# Side-chain swaps in a minibinder against a DUF4142 protein

The target was a DUF4142 domain-containing protein from Hyphomicrobiales.

Target sequence: MHRRQILSSIAALSAGFVATSAFAQATAKKTDPEAMGEAERKHAMMTMKVGALSLATSRIAEKKDTGPMVAQFAMFEVAEQETIADVLNSMKKSESAAKGSMTKPSEAEVMDMLDAEGKQMVEKLQGLSGTEFSKMYVMAQTEGHQKLLAIQEEYLKVGENREHLNVTKLARGQIKEHLKLLADIKTDLG

Starting binder: QSSSSSIDDLLFEFLEIAEDKFQKAFEEFIEALKNGSPSEIEDAAEKLFDAAFTLGFRIKAYLS

Predicted starting complex, target first:
């Protein structure tokens, strides 16, 4: 594919954007603040799917010699993605007693959540080192965090479940902090 | 190939993946509008949104 043809796709993106937003707002009526409906299941599924790639690549980053800013971000991201995965899973199991203990996803479980492209990203990052690793990692993390932000903001437009709303608001704040950290790392990388 | 373009080549590779996904998502959305149930249209629209977002981000990343 010619690089010129890819740049022309920007114009096609603007034309398609408006048509799809109307379908994203279709919802069933929800008046029970504790009910788990389609909006809550979709929010949890999309958050875990995008978060799985962020977790997988951050676990790899912890094993690389990347310099202090990337190493710190990766440590934050691993802990935080493991936490949100546990919280989201806890909210799905309404029949289970609430627990303070946490379960983090195994490497196999995280890899199983990735689509083919996510697995390709993991493979490419595993083969990189130094500045090239850090640049690709920051790009992937920035993309993932921008997707995560959009997912939280879409749920906030339609969600009525109190627990999901509270978690979503906190996650949104964390995502915005992480986007600032990633911007600083990108600047430092040059 | 130029050694200074190794990260650029990787960025372009993932940009090409995003373009391919966008083309497929667009075709699926058009098909869903013609022949799909309401839920199939909604699913195709979601995929199209995601593909468009990814493509736009990676175009900007590649050009920066």

All structures and outcomes here were computed, and none was measured in an experiment.

## Asp50→Phe and Thr54→Tyr

The first mutant changed two polar residues on the binder's second helix. Both touched the target's Lys147, Asp50 through a salt bridge and Thr54 through a hydrogen bond.

The pair was predicted to destabilize the complex severely, and the starting design remained the baseline, meaning the best design so far. The mutant could not be placed on the target with confidence, so its contacts were unknown. Replacing a lysine's polar partners with bulky rings probably cost favorable interactions and crowded the site, though neither swap could be blamed individually.

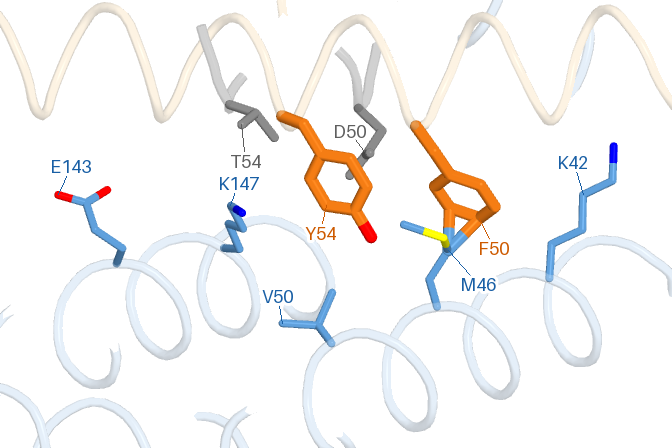
Asp50→Phe and Thr54→Tyr near the target's Lys42, Glu143 and Lys147, with old side chains in gray, new ones in orange and target residues in blue. Only one of the repeated predictions is pictured each time, with dashes for its possible hydrogen bonds; the text follows the consensus of the predictions, so the two can differ.

## Phe53→Ile

The binder's Phe53, also on the second helix, lay against the target's Gln146 and Lys147. Isoleucine in its place was predicted to destabilize the complex, and the swap was dropped.

Ile53 found no consistent partner, and the binder's nearby Phe57 lost touch with target Thr142. Glutamine and lysine have carbon stems that can pack against a flat ring. Isoleucine, although hydrophobic, was probably too short to reach them.

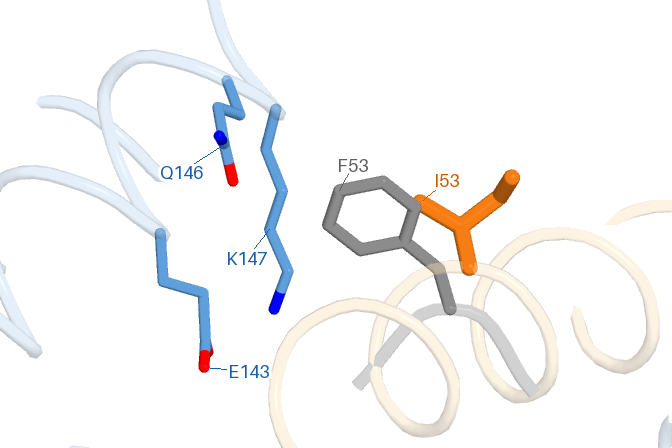
Phe53→Ile with the target's Glu143, Gln146 and Lys147.

## Glu19→His

On the binder's first helix, Glu19 rested against the target's Ile6. With histidine there, predicted stability was essentially unchanged, so the baseline stood.

His19 only grazed target Ser9. Giving up both the negative charge and the Ile6 contact at no clear cost suggested a peripheral position.

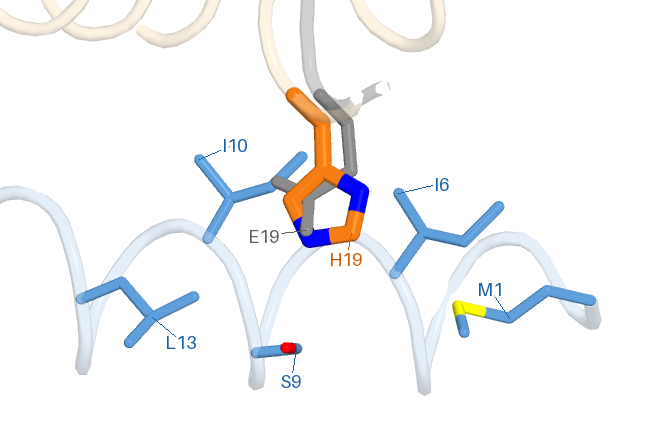
Position 19, Glu→His, with target residues including Ile6, Ser9 and Ile10.

## Phe14→Leu

Phe14, on the binder's first helix, nestled among the target's Glu117, Gln120, Met121, Lys124 and Met136. The leucine mutant was predicted to destabilize the complex and was set aside.

Leu14 still reached Met121, Lys124 and Met136, but no longer Glu117 or Gln120. The likely problem was coverage: leucine suited the methionines chemically but could not span the patch as the phenyl ring had.

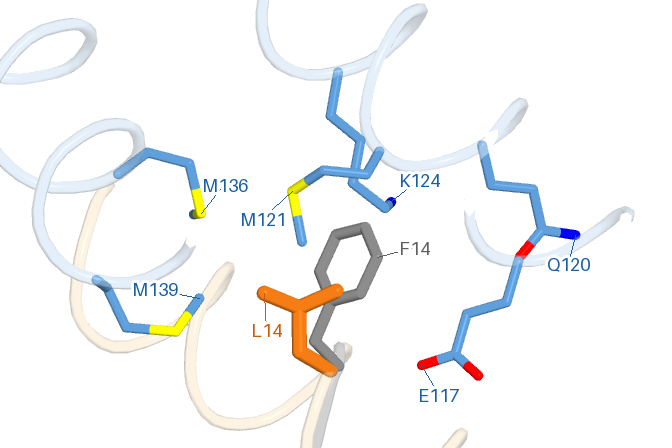
Phe14→Leu amid the target's Glu117, Gln120, Met121, Lys124 and Met136.

## Ser6→Thr

Near the start of the binder's first helix, Ser6 formed a hydrogen bond with the target's Glu132. Threonine was predicted to stabilize the complex, and this mutant became the baseline.

Thr6 packed against Glu132 instead of hydrogen bonding to it. Farther away, the binder's Phe29 lost contact with target Phe23, and its Phe49 with target Ser21. The added methyl group may have given a snugger fit, but the contacts offered no clear explanation for the gain.

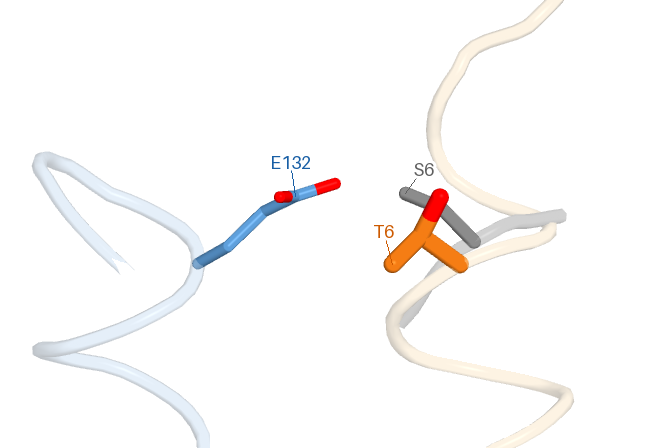
Ser6→Thr beside the target's Glu132.

## Glu16→Gln

The binder's Glu16 sat on the first helix, against the target's Ile6. Exchanging its acid for an amide made no appreciable difference to predicted stability, and glutamate stayed.

Gln16 only brushed Ile6. An isoleucine has no charge to pair with, which may be why removing this one mattered so little.

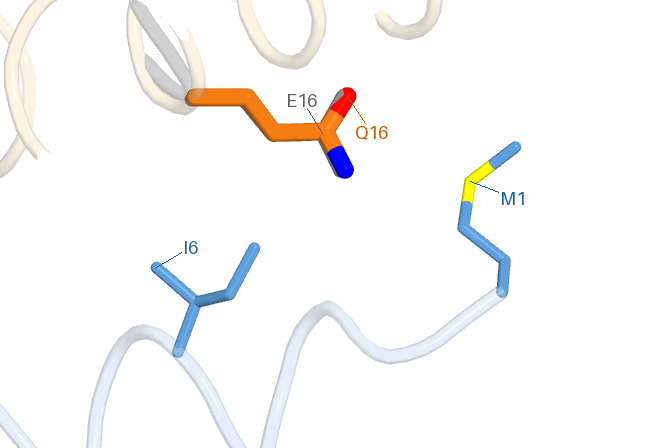
Glu16→Gln near the target's Met1 and Ile6.

## Ile17→Met

Next along that helix, the binder's Ile17 leaned on the target's Glu117. Methionine was predicted to leave the complex about as stable as the baseline and was not kept.

Met17 retained Glu117 and also reached target Gln120. Any benefit from the longer reach may have been offset by the cost of ordering a more flexible side chain.

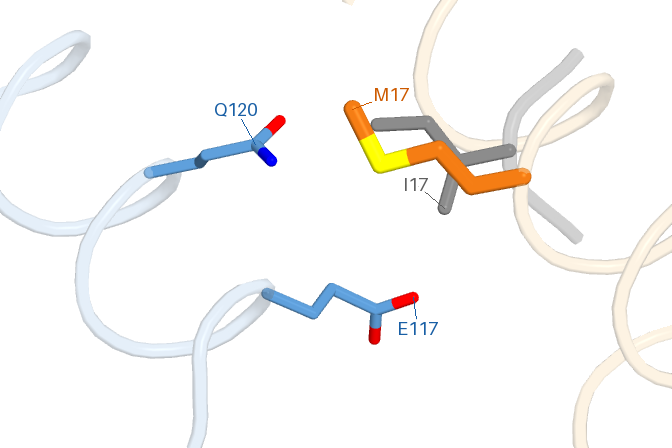
Ile17→Met with the target's Glu117 and Gln120.

## Phe57→Tyr

From the binder's second helix, Phe57 covered a helical stretch of the target made up of Met139, Thr142, Glu143 and Gln146. Adding a hydroxyl to the ring was predicted to destabilize the complex, so phenylalanine remained.

Tyr57 formed a hydrogen bond to the backbone of Met139 and still packed against Met139, Thr142 and Glu143, but lost Gln146. The binder's Ser64 also picked up a hydrogen bond to target Lys186. Accommodating the hydroxyl probably nudged the ring out of its best position, and the new bonds did not compensate.

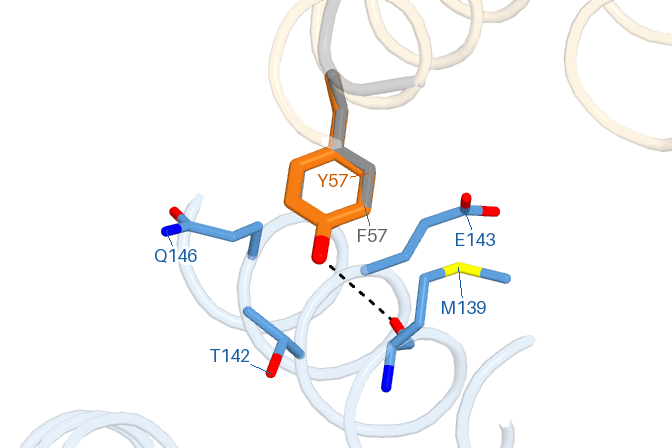
Phe57→Tyr against the target's Met139, Thr142, Glu143 and Gln146.

## Ile7→Leu and Leu10→Ile

This mutant combined two swaps on the binder's first helix. Ile7 touched the target's Lys135 and Met136, while Leu10 touched Lys124, Met136 and the loop residue Leu128.

Together they were predicted to stabilize the complex, and both joined Thr6 in the baseline. Leu7 kept the old partners and added Glu132, which Thr6 now released. Ile10 had the same neighbors as before. Leucine and isoleucine differ in branching but not in size, so a better fit around Met136 was a plausible cause. Neither swap was tested alone, leaving the credit undivided.

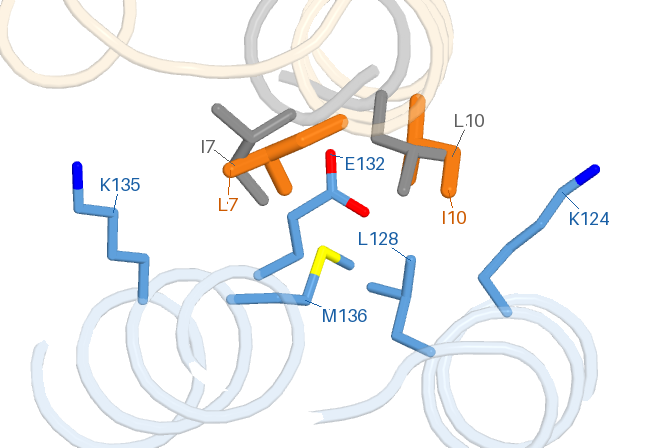
Ile7→Leu and Leu10→Ile with the target's Lys124, Leu128, Glu132, Lys135 and Met136.

## Phe49→Asn

The binder's Phe49, on the second helix, packed against Phe17 and Thr20 in a target loop. The much smaller, polar asparagine was predicted to stabilize the complex and was carried into the baseline.

Asn49 made only glancing contact with target Phe17 and Ala19, while the binder's Leu48 gained packing against Phe17. Removing the ring may have let the loop settle against Leu48 instead. An aromatic residue could apparently touch the target and still be a poor fit.

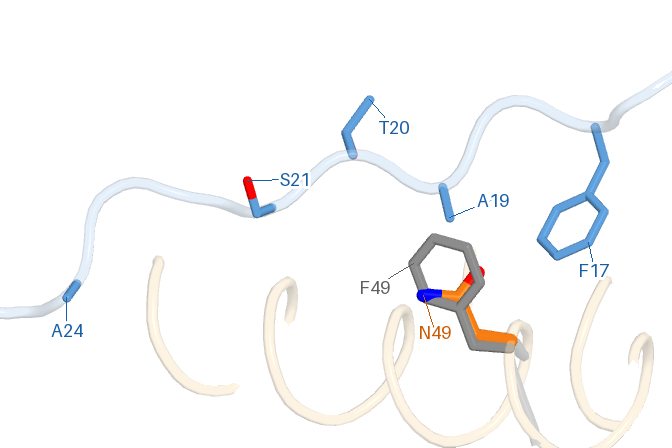
Phe49→Asn near the target's Phe17, Ala19 and Thr20.

## Phe57→Ser

In the updated baseline, the binder's Phe57 still lay across target Met139, Thr142, Glu143 and Gln146. Shrinking it to serine was predicted to destabilize the complex, and the baseline held.

Ser57 scarcely reached Glu143 and Gln146 and lost the rest. New packing elsewhere, from binder Phe22 to target Phe17 and binder Arg58 to target Glu143, did not make up for it. Taken with the tyrosine result, this suggested that the site needed the close fit of an unsubstituted ring.

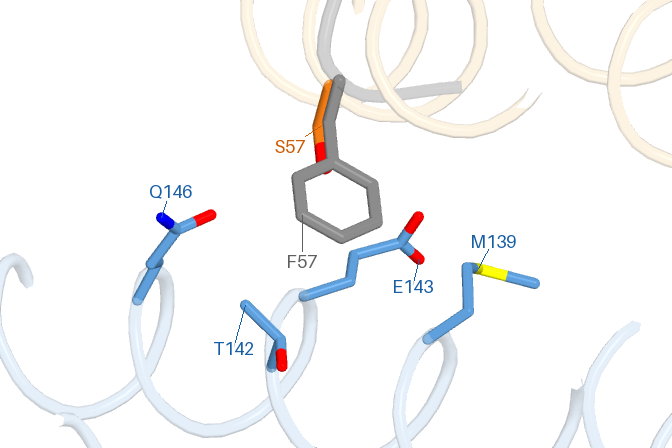
Phe57→Ser facing the target's Met139, Thr142, Glu143 and Gln146.

## Glu19→Lys

By this stage the binder's Glu19 had no consistent contact with the target. Reversing its charge was predicted neither to stabilize nor to destabilize the complex noticeably, and the swap was not adopted.

Lys19 hydrogen bonded to target Ser8 and packed against Ser9, and the binder shifted position. Its Phe12 gained target Gln5, and its Phe22 and Phe26 met target Gly16, but its Asp8, Asp9 and Phe12 all let go of target Arg3. The gains and losses may have canceled. As with histidine, position 19 appeared tolerant.

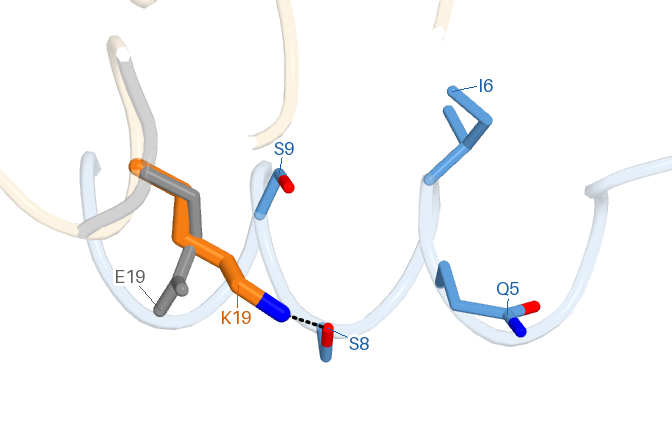
Glu19→Lys alongside the target's Gln5, Ile6, Ser8 and Ser9.

## Phe14→Tyr and Glu46→Asp

Here each binder helix received one swap. Phe14 occupied its patch of target Glu117, Gln120, Met121, Lys124 and Met136, and Glu46 formed a salt bridge with target Lys42.

The combination was predicted to destabilize the complex, and neither swap was retained. Asp46 preserved the salt bridge. Tyr14 hydrogen bonded to the backbone of Glu117 and Met121 and packed against both, but lost Gln120, Lys124 and Met136. New polar links from binder Glu13 to target Gln120 and binder Asp50 to target Lys147 did not rescue the mutant. Reduced coverage at position 14 was the likelier cause, echoing the leucine result, though Asp46 could have contributed.

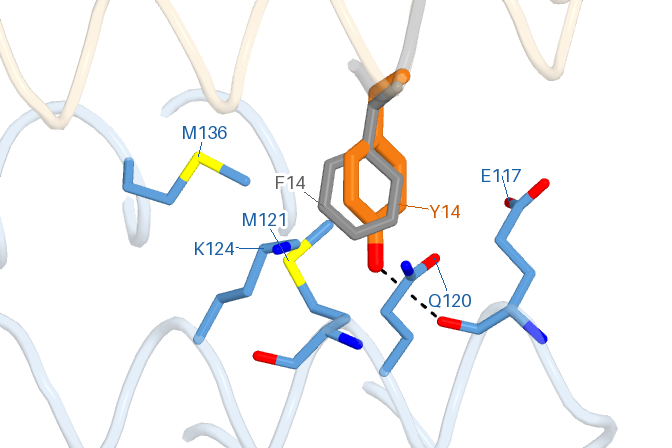
Phe14→Tyr with the target's Glu117, Gln120, Met121, Lys124 and Met136.

## Leu15→Ala

Leu15, on the binder's first helix, touched the target's Leu7. Trimming it to alanine left predicted stability roughly where it had been, and leucine stayed in the baseline.

Ala15 made no lasting contact. The binder's Leu11 gained packing against target Met139, while its Asp8 lost the salt bridge to target Arg3. The Leu15 contact was probably dispensable, perhaps because the binder's Tyr62 and Leu63 also met target Leu7 in the baseline.

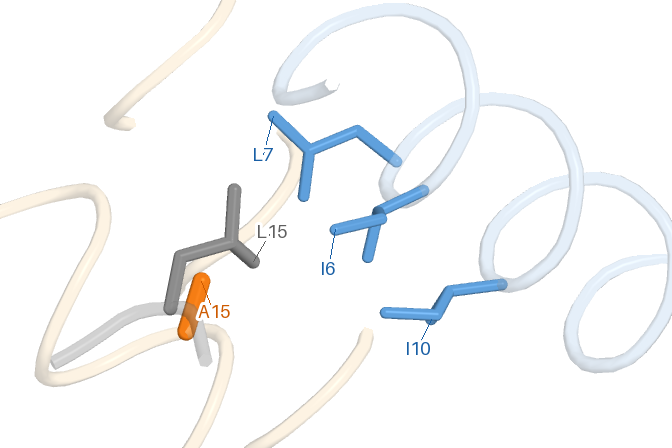
Leu15→Ala near the target's Ile6, Leu7 and Ile10.

## Phe57→Thr

This mutant replaced the binder's Phe57, the ring spanning target Met139, Thr142, Glu143 and Gln146, with threonine. The prediction was a destabilized complex, so the baseline was unchanged.

Thr57 packed only against Glu143. Elsewhere, binder Glu46, Thr54 and Arg58 gained packing against target Phe23, Lys147 and Glu143, respectively, without recovering the loss. Like serine, threonine was probably too small to cover the surface. Every replacement tried here, including the larger tyrosine, had lost part of phenylalanine's footprint.

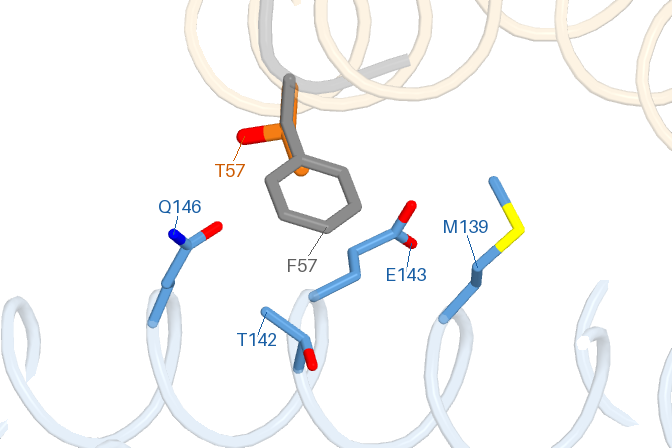
Phe57→Thr opposite the target's Met139, Thr142, Glu143 and Gln146.

## The resulting design

The best design overall carried Ser6→Thr, Ile7→Leu, Leu10→Ile and Phe49→Asn. Its interface was modelled with confidence, and it was predicted to form a far more stable complex than the starting binder.

Final binder: QSSSSTLDDILFEFLEIAEDKFQKAFEEFIEALKNGSPSEIEDAAEKLNDAAFTLGFRIKAYLS

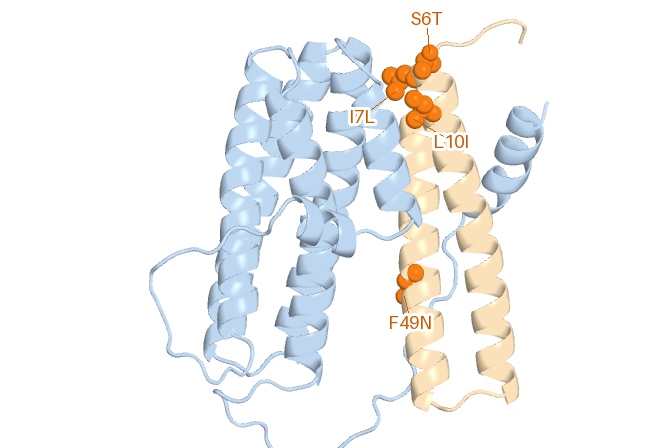
The whole final complex, with the target in pale blue, the binder in pale orange and the side chains that differ from the start as orange spheres.

## What this target wants from a binder

The predictions favored phenylalanine at three binder positions: 14 against the target patch around Met121 and Met136, 53 against Gln146 and Lys147, and 57 across the stretch from Met139 to Gln146. Smaller side chains fared worse at each. Tyrosine also fared worse at 57, and at 14 when paired with Asp46, despite its new hydrogen bonds.

Near target Glu132 and Met136, the preferred binder residues were Thr6 and the branched hydrophobic pair Leu7 and Ile10. Beside the target loop containing Phe17, a small polar asparagine at binder position 49 was favored over a ring.

The final model also matched charges, pairing binder Asp8 and Asp9 with target Arg3, Glu13 with Lys124, Lys21 with Glu117, Glu46 with Lys42, and Arg58 with Glu117 and Glu143, although none of these was tested in isolation. Binder positions 15, 16, 17 and 19 tolerated the swaps tried.

Above all, the predictions argued against putting bulky aromatics at both 50 and 54, and favored keeping the binder's polar Asp50 and Thr54 opposite the target's Lys147.